# Tuning a minibinder against an SseB N-terminal domain protein

The target is the SseB protein N-terminal domain-containing protein from Micrococcaceae.

Target sequence: MTEQQGIDDTNPLNDLEEKLATGGQPDANPVDVILSFLNSEVYIISSDTVEGVDSQVEPLVLANADGDPVLAVFSHPSRVDQQYLEAAPNVLGTQGAAIIANLGDELGMVINPGAAYGFEINPEGVANIRRDFKRADEQ

Starting minibinder: QYFLNFFKNLKDDGYFAFLRIYSKDEEKMKKRYKKLKEKIEEFLKENPNFEARIEYKKEDGWGKIYIEIRKKKQ

Here is the predicted structure of the unmutated complex.
């Protein structure tokens, strides 16, 4: 078993993690990670606030290396570090496409923060993904 | 402050949405499940063109709620 934290190349749990493990290589194409993200079940963490169809949920938002806010997103519940669960004990899963639709233009996101490698998407990247996803829905 | 609405797509003319809720606080999750089931049933009464499935499981030390809502086929 490797000593790497986060994604383990010998034991990815799903398609998104397979793409994330490959995405750490110098010649990787980030589009493969993005497409897998859109089609995968992904997870955010939060306080206990979902009570109905109209509920809003405040997710864990972190500061990246530049001090900018990013939504913390996880590829599988097992990837959530225990430290995050102390403040935000609920793990909420939905489609990656639904996360993109929710973010608006204000936040980026980071997939698997604190892992051996993560995948960060800035707010411009989120906006571009949302435009491309909307065109695909119109087919 | 930033907020997410996991069922936003249904309100914006969507056909399908799902949410999974996991927590280790089983007693709180059982109470949450009961309340959510009531709220989803209210939504279905007001929006009869939709159907839904809501389940509760305890698994691996987690309470788990599974919600799916979908527009009925015509």

Every verdict on binding here comes from a predicted score for the interface, and the structures too are computed rather than measured.

## The first strand and the N-terminal loop

The first mutant, made with the starting design as the template, is L19F. L19 sits in the binder's first strand and rests against target V50. The mutant comes out far behind in the prediction. F19 still reaches V50, so the contacts alone don't explain the drop. One possibility is that a rigid ring fits this space less comfortably than a branched aliphatic side chain.

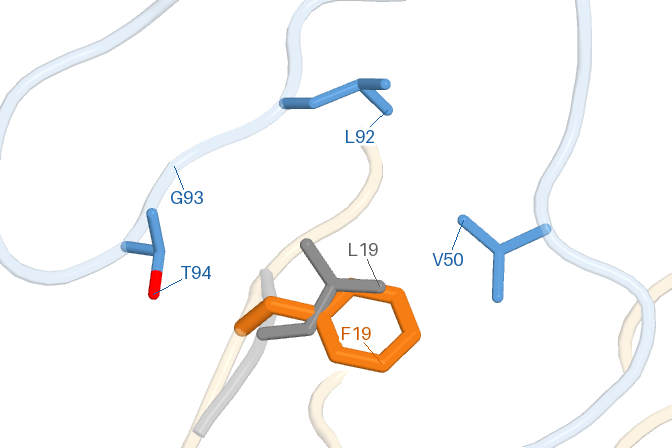
L19F among target V50, L92, G93 and T94, with the old side chain in gray, the new one in orange and the target's residues in blue. The close-ups each come from a single predicted structure, whose polar contacts are dashed; the text goes by what most predictions agree on, which may be fewer bonds.

F6H changes a residue in the binder's N-terminal loop whose ring lies against target I44, V57, L92 and T94. The calculation strongly disfavors it, and F6 stays. The mutant cannot be placed reliably on the target, so there are no new contacts to read. Histidine is smaller and more polar than phenylalanine, and burying its nitrogens on this mostly hydrophobic patch is probably costly.

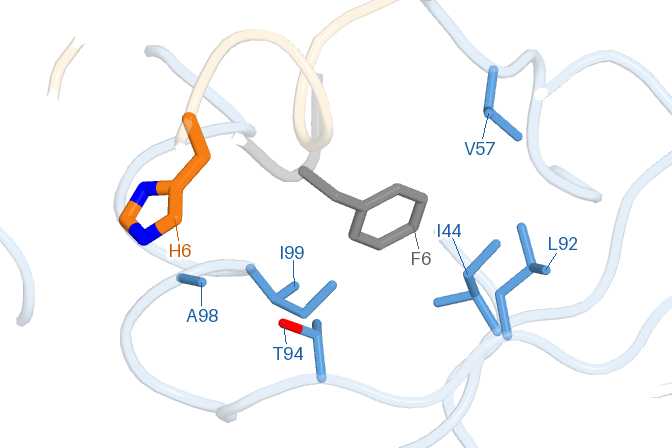
F6H laid onto the template's pose, with target I44, V57, L92, T94, A98 and I99.

Y22R is in the first strand, where the tyrosine contacts target P77 and V91 and makes a backbone-to-backbone hydrogen bond with V91. This mutation is predicted to be very harmful and is dropped. No dependable binding pose emerges. A likely reason is that proline and valine offer a nonpolar surface, with nothing to compensate arginine's charge for the water it would lose.

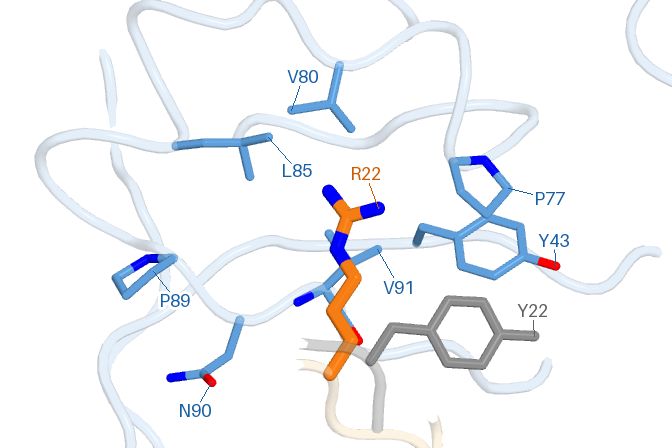
Y22R superimposed on the template's pose, near target Y43, P77, L85 and V91.

F7W enlarges a loop residue that leans on target V53. By the score, the mutant is inferior to the template, which keeps F7. W7 touches target V50 as well as V53, but binder L4 loses its contact with target I44, and the salt bridge from binder K11 to target D54 disappears. The larger ring may gain its extra contact by pushing the rest of the loop out of position.

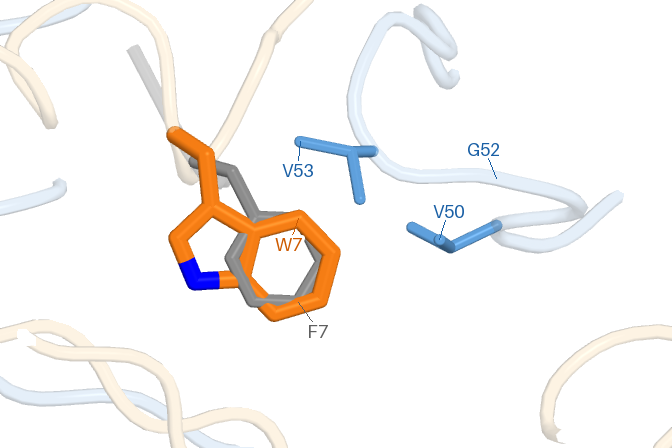
F7W beside target V50, G52 and V53.

Q1M alters the binder's first residue, which only grazes target E58. It is predicted to diminish binding sharply and is not kept. M1 lies more fully against E58, while the bridge between binder K11 and target D54 is lost. These modest changes don't account well for so large an effect.

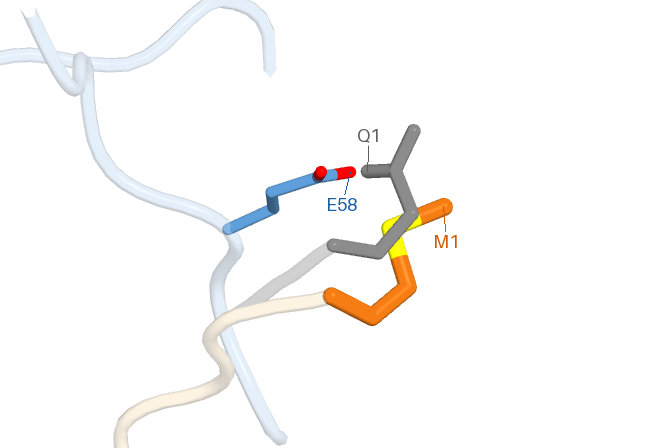
Q1M next to target E58.

F6A+W62F combines two mutations. Binder F6 covers target I44, V57, L92 and T94, and W62, in the binder's third strand, touches target V91. The pair falls far behind in the prediction, leaving the template unchanged. Its placement on the target is too uncertain to interpret. Alanine would leave much of the hydrophobic patch uncovered, which fits the sensitivity seen with F6H, but W62F is not tested alone and the blame cannot be divided.

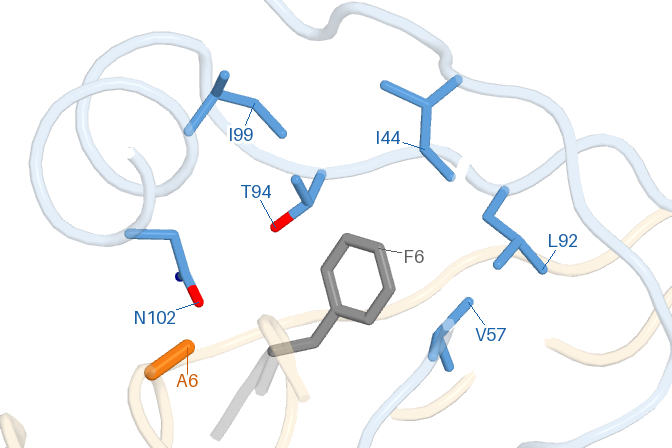
F6A from the double mutant, overlaid on the template's pose with target I44, V57, L92, T94, I99 and N102.

## Along the paired strand

S23I sits toward the end of the binder's first strand, where serine just brushes target P89 and N90. The prediction puts it about level with the template, so S23 remains. I23 finds no consistent partner, and two other contacts go: binder K11 with target D54, and binder W62 with target V91. A hydrophobic side chain seems to gain nothing here. Losing the K11 bridge without a penalty also warns against blaming it for the results of F7W and Q1M.

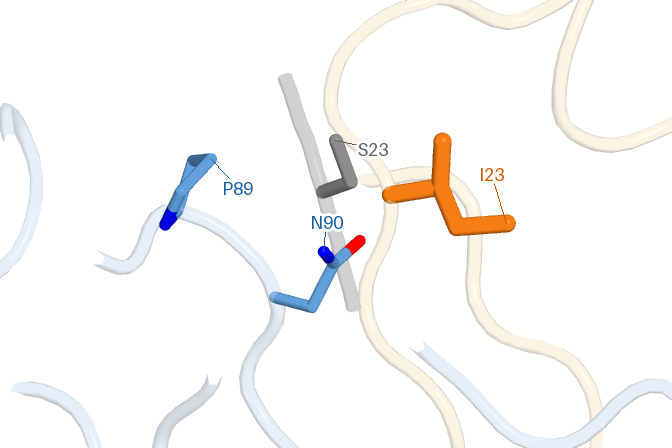
S23I alongside target P89 and N90.

F18N replaces a ring at the other end of that strand. F18 lies across target E41, T94 and Q95, and its backbone hydrogen-bonds to T94. The swap is predicted to be harmless, though with no gain it is not adopted. N18 gives up the packing, retains the backbone bond and adds a side-chain hydrogen bond to T94. Either that new bond compensates, or the ring contributes little in the first place.

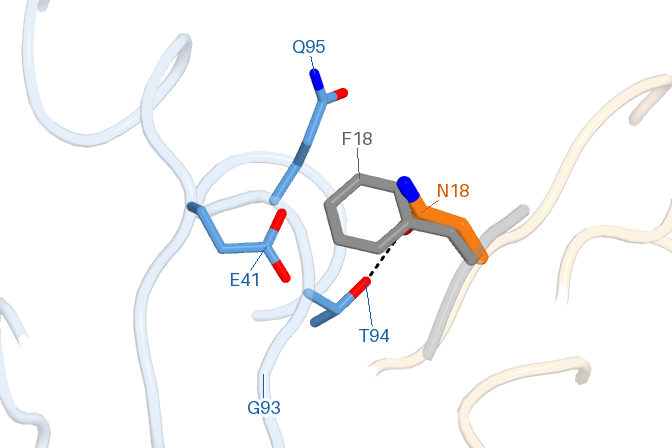
F18N with target E41, G93, T94 and Q95.

F18Q puts a longer amide in place of the same ring on target E41, T94 and Q95. The calculation has no real preference, and the template keeps F18. Q18 holds only the backbone hydrogen bond to T94, so compensation by a side-chain bond appears unnecessary. The backbone bond is what all three residues share, which suggests that the main chain does the useful work at this position.

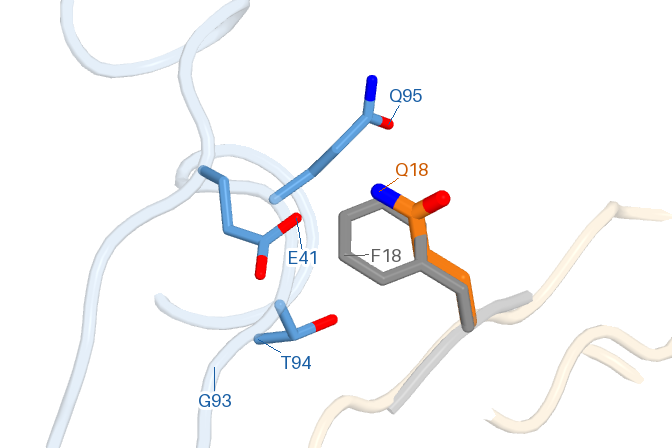
F18Q facing target E41, G93, T94 and Q95.

Y22L changes the tyrosine that sits on target P77 and V91 and pairs with the V91 backbone. This mutant comes out ahead in the prediction and becomes the template. L22 keeps both packing partners and the backbone bond, so no new contact explains the gain. Taken with Y22R, the result suggests that this surface prefers a compact nonpolar side chain, with neither a charge nor a hydroxyl to accommodate.

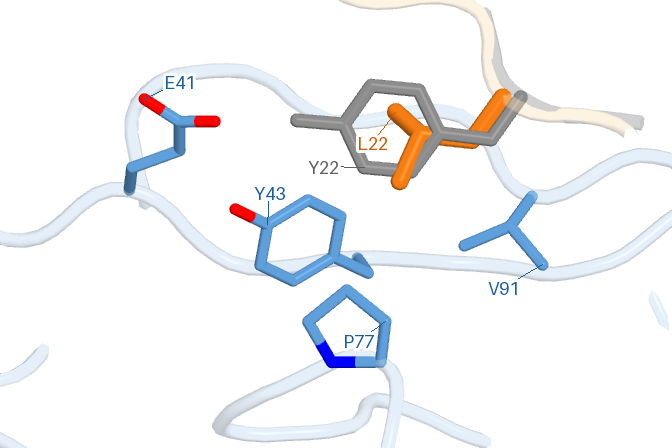
Y22L near target E41, Y43, P77 and V91.

## The helix and the end of the first strand

K39R, made on the template carrying Y22L, lies in the binder's first helix. In this model the lysine makes only glancing contact with target E51 and G52. The score is essentially unchanged, and K39 is retained. R39 is just as marginal against the same two residues, and binder L36 slips off target V50. Exchanging one positive side chain for another probably matters little when neither engages the target closely.

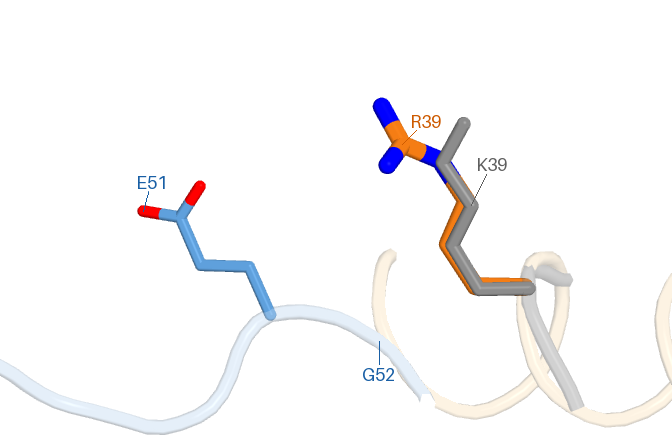
K39R opposite target E51 and G52.

R32N shortens a residue in the same helix, where arginine lies against target T49 and hydrogen-bonds to target N90. It is predicted to boost binding and joins Y22L in the template. N32 hydrogen-bonds to T49 and to the backbone of target V50. Further along the helix, binder K35 gains packing and a salt bridge with target E51, and binder L36 now reaches target G52. The short amide plausibly lets the helix settle closer to this target loop, so that one mutation improves the fit of several residues.

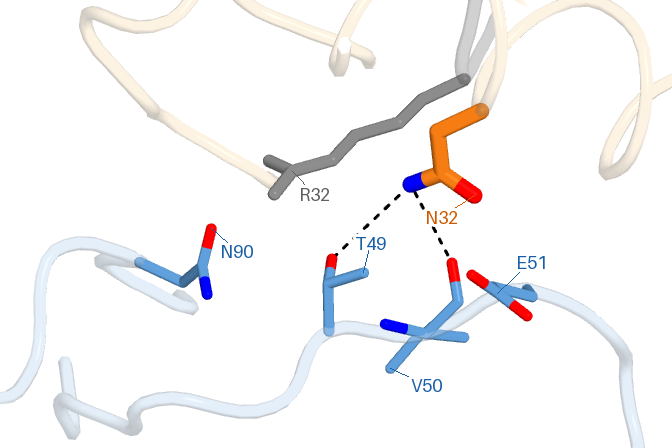
R32N with target T49, V50, E51 and N90.

K35R changes the helix lysine that now rests on target E51 and pairs with its charge. The calculation treats it as neutral, so the template stays as it is. R35 preserves the salt bridge but not the packing. Both side chains can present a positive charge to the glutamate, which may be why they are interchangeable here.

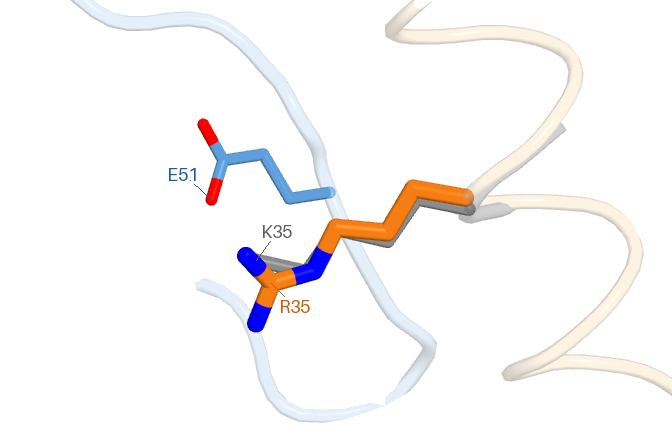
K35R beside target E51.

S23N+K35R pairs that same helix mutation with one in the first strand. In the template, binder S23 hardly reaches target P89 and N90, while K35 has its packing and salt bridge with target E51. The double mutant is superior by the score, and both mutations are carried forward. N23 forms a hydrogen bond to N90, R35 keeps both interactions with E51, and binder R20 stops packing against target G93. Since K35R alone makes no difference, the longer polar reach of N23 is the likelier source of the gain, although it may depend on having R35 as well.

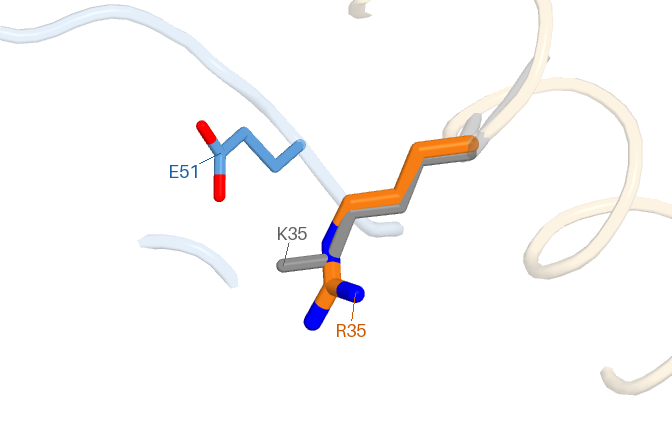
The K35R mutation of S23N+K35R, shown with target E51.

N23D turns the amide that hydrogen-bonds to target N90 into a carboxylate of nearly the same shape. It is disfavored by the calculation, and N23 stays. D23 scarcely contacts N90. Binder N32 also loses its bond to target T49, and binder W62 its contact with target L85, although binder R20 and L22 regain packing on target G93 and V91, respectively. Aspartate's charged side chain cannot donate a hydrogen bond and may be unwelcome on an already acidic target. Either could explain the result.

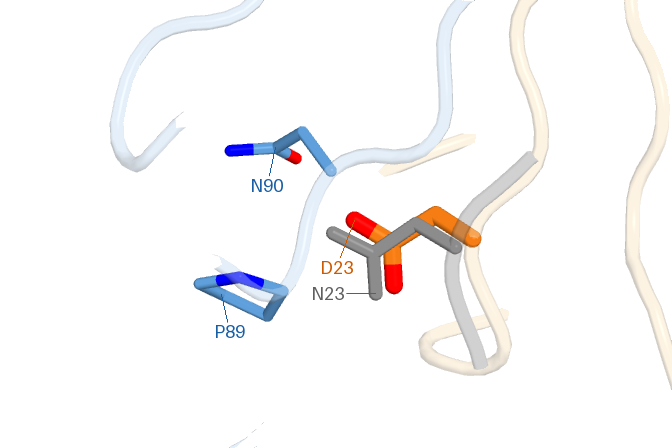
N23D next to target P89 and N90.

## The charged rim and the neighboring strand

N9V is in the binder's N-terminal loop, where asparagine skims target R135 and D137. The mutant roughly ties with the template in the prediction and is not taken up. V9 has no persistent contact with the target. This position seems to lie at the fringe of the interface, with little to lose.

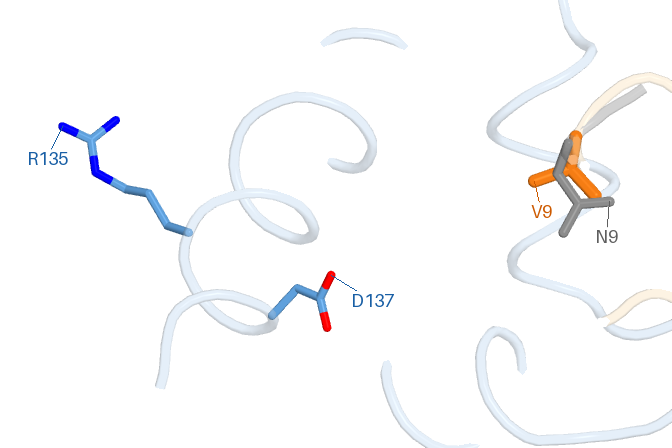
N9V near target R135 and D137.

R35I removes the charge from the helix residue that both packs against target E51 and forms a salt bridge with it. The change is predicted to be harmless but no help, so R35 remains. I35 keeps the packing without the bridge. Lysine, arginine and isoleucine have now each proved comparable in single swaps, which suggests that the ion pair adds little. That is common for salt bridges near solvent, where water competes for both partners.

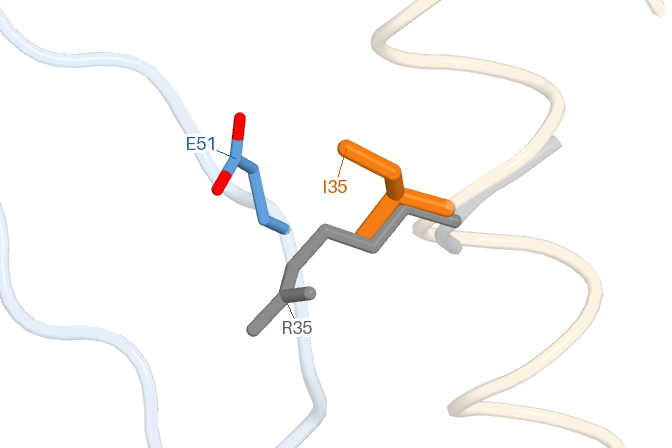
R35I alongside target E51.

F7W+R20E alters the loop and the first strand together. Binder F7 touches target V53, while binder R20 lies against target E41, forms a salt bridge with it and pairs backbones with target G93. The combination is predicted to diminish binding, and neither mutation is kept. W7 still touches V53, and E20 retains the backbone bond but places a negative charge close to E41. Binder W62 picks up target P77, and the bridge from binder K11 to target D54 is lost. Charge repulsion is a reasonable suspect, but F7W is already unfavorable alone on the starting design, so the cost of R20E is uncertain.

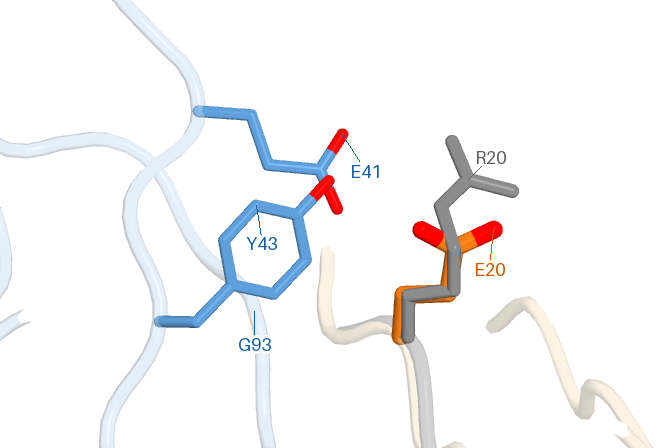
The R20E mutation of F7W+R20E, with target E41, Y43 and G93.

L19F is now made on the current template, where the leucine still rests on target V50. It comes out behind in the prediction, and L19 is retained. This time F19 leaves V50 and only brushes target G93 and T94. Binder I21 gains contact with V50, but binder F6 loses target V57 and binder N32 loses its bond to the V50 backbone. Phenylalanine is disfavored on both templates, whether or not it reaches V50, so its bulk or shape probably fits poorly among its neighbors.

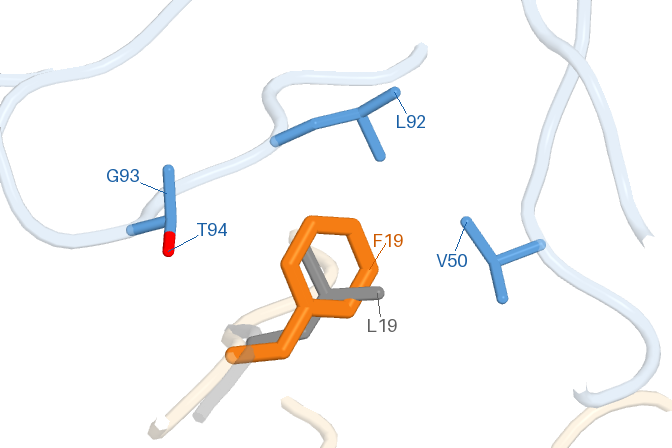
L19F on the current template, with target V50, L92, G93 and T94.

## The interface as a whole

The best design overall is Y22L+S23N+R32N+K35R. It comes out far ahead of the starting design in the prediction, and its interface is modelled with confidence.

Final sequence: QYFLNFFKNLKDDGYFAFLRILNKDEEKMKKNYKRLKEKIEEFLKENPNFEARIEYKKEDGWGKIYIEIRKKKQ

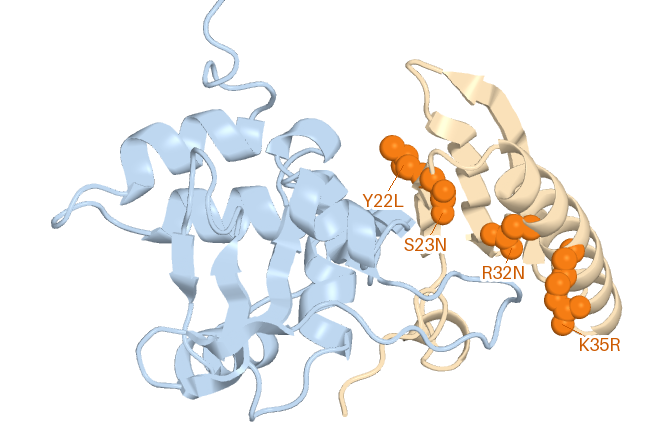
The whole final complex, with the target in pale blue, the binder in pale orange and the side chains that differ from the start as orange spheres.

The predictions favor a binder that pairs its first strand with the target's backbone at V91 and G93 and surrounds that pairing with well-sized nonpolar side chains. On the binder, that means phenylalanine at position 6 for the patch around target I44, V57 and L92, leucine at 19 for target V50, and leucine at 22 for target P77. Phenylalanine is also preferred to tryptophan at 7, against target V53.

At the polar contacts, the calculation favors short neutral amides: asparagine at binder position 32 for target T49 and the V50 backbone, and probably asparagine at 23 for target N90. Keeping binder R20 opposite target E41 is sensible, though its value is not isolated. Binder positions 9, 18, 35 and 39 tolerate the substitutions tried, even where a salt bridge or ring contact disappears.

The changes the predictions argue against are larger rings at binder positions 7 and 19, a polar or probably a very small residue at 6, arginine at 22, aspartate at 23 and, for unclear reasons, methionine at 1.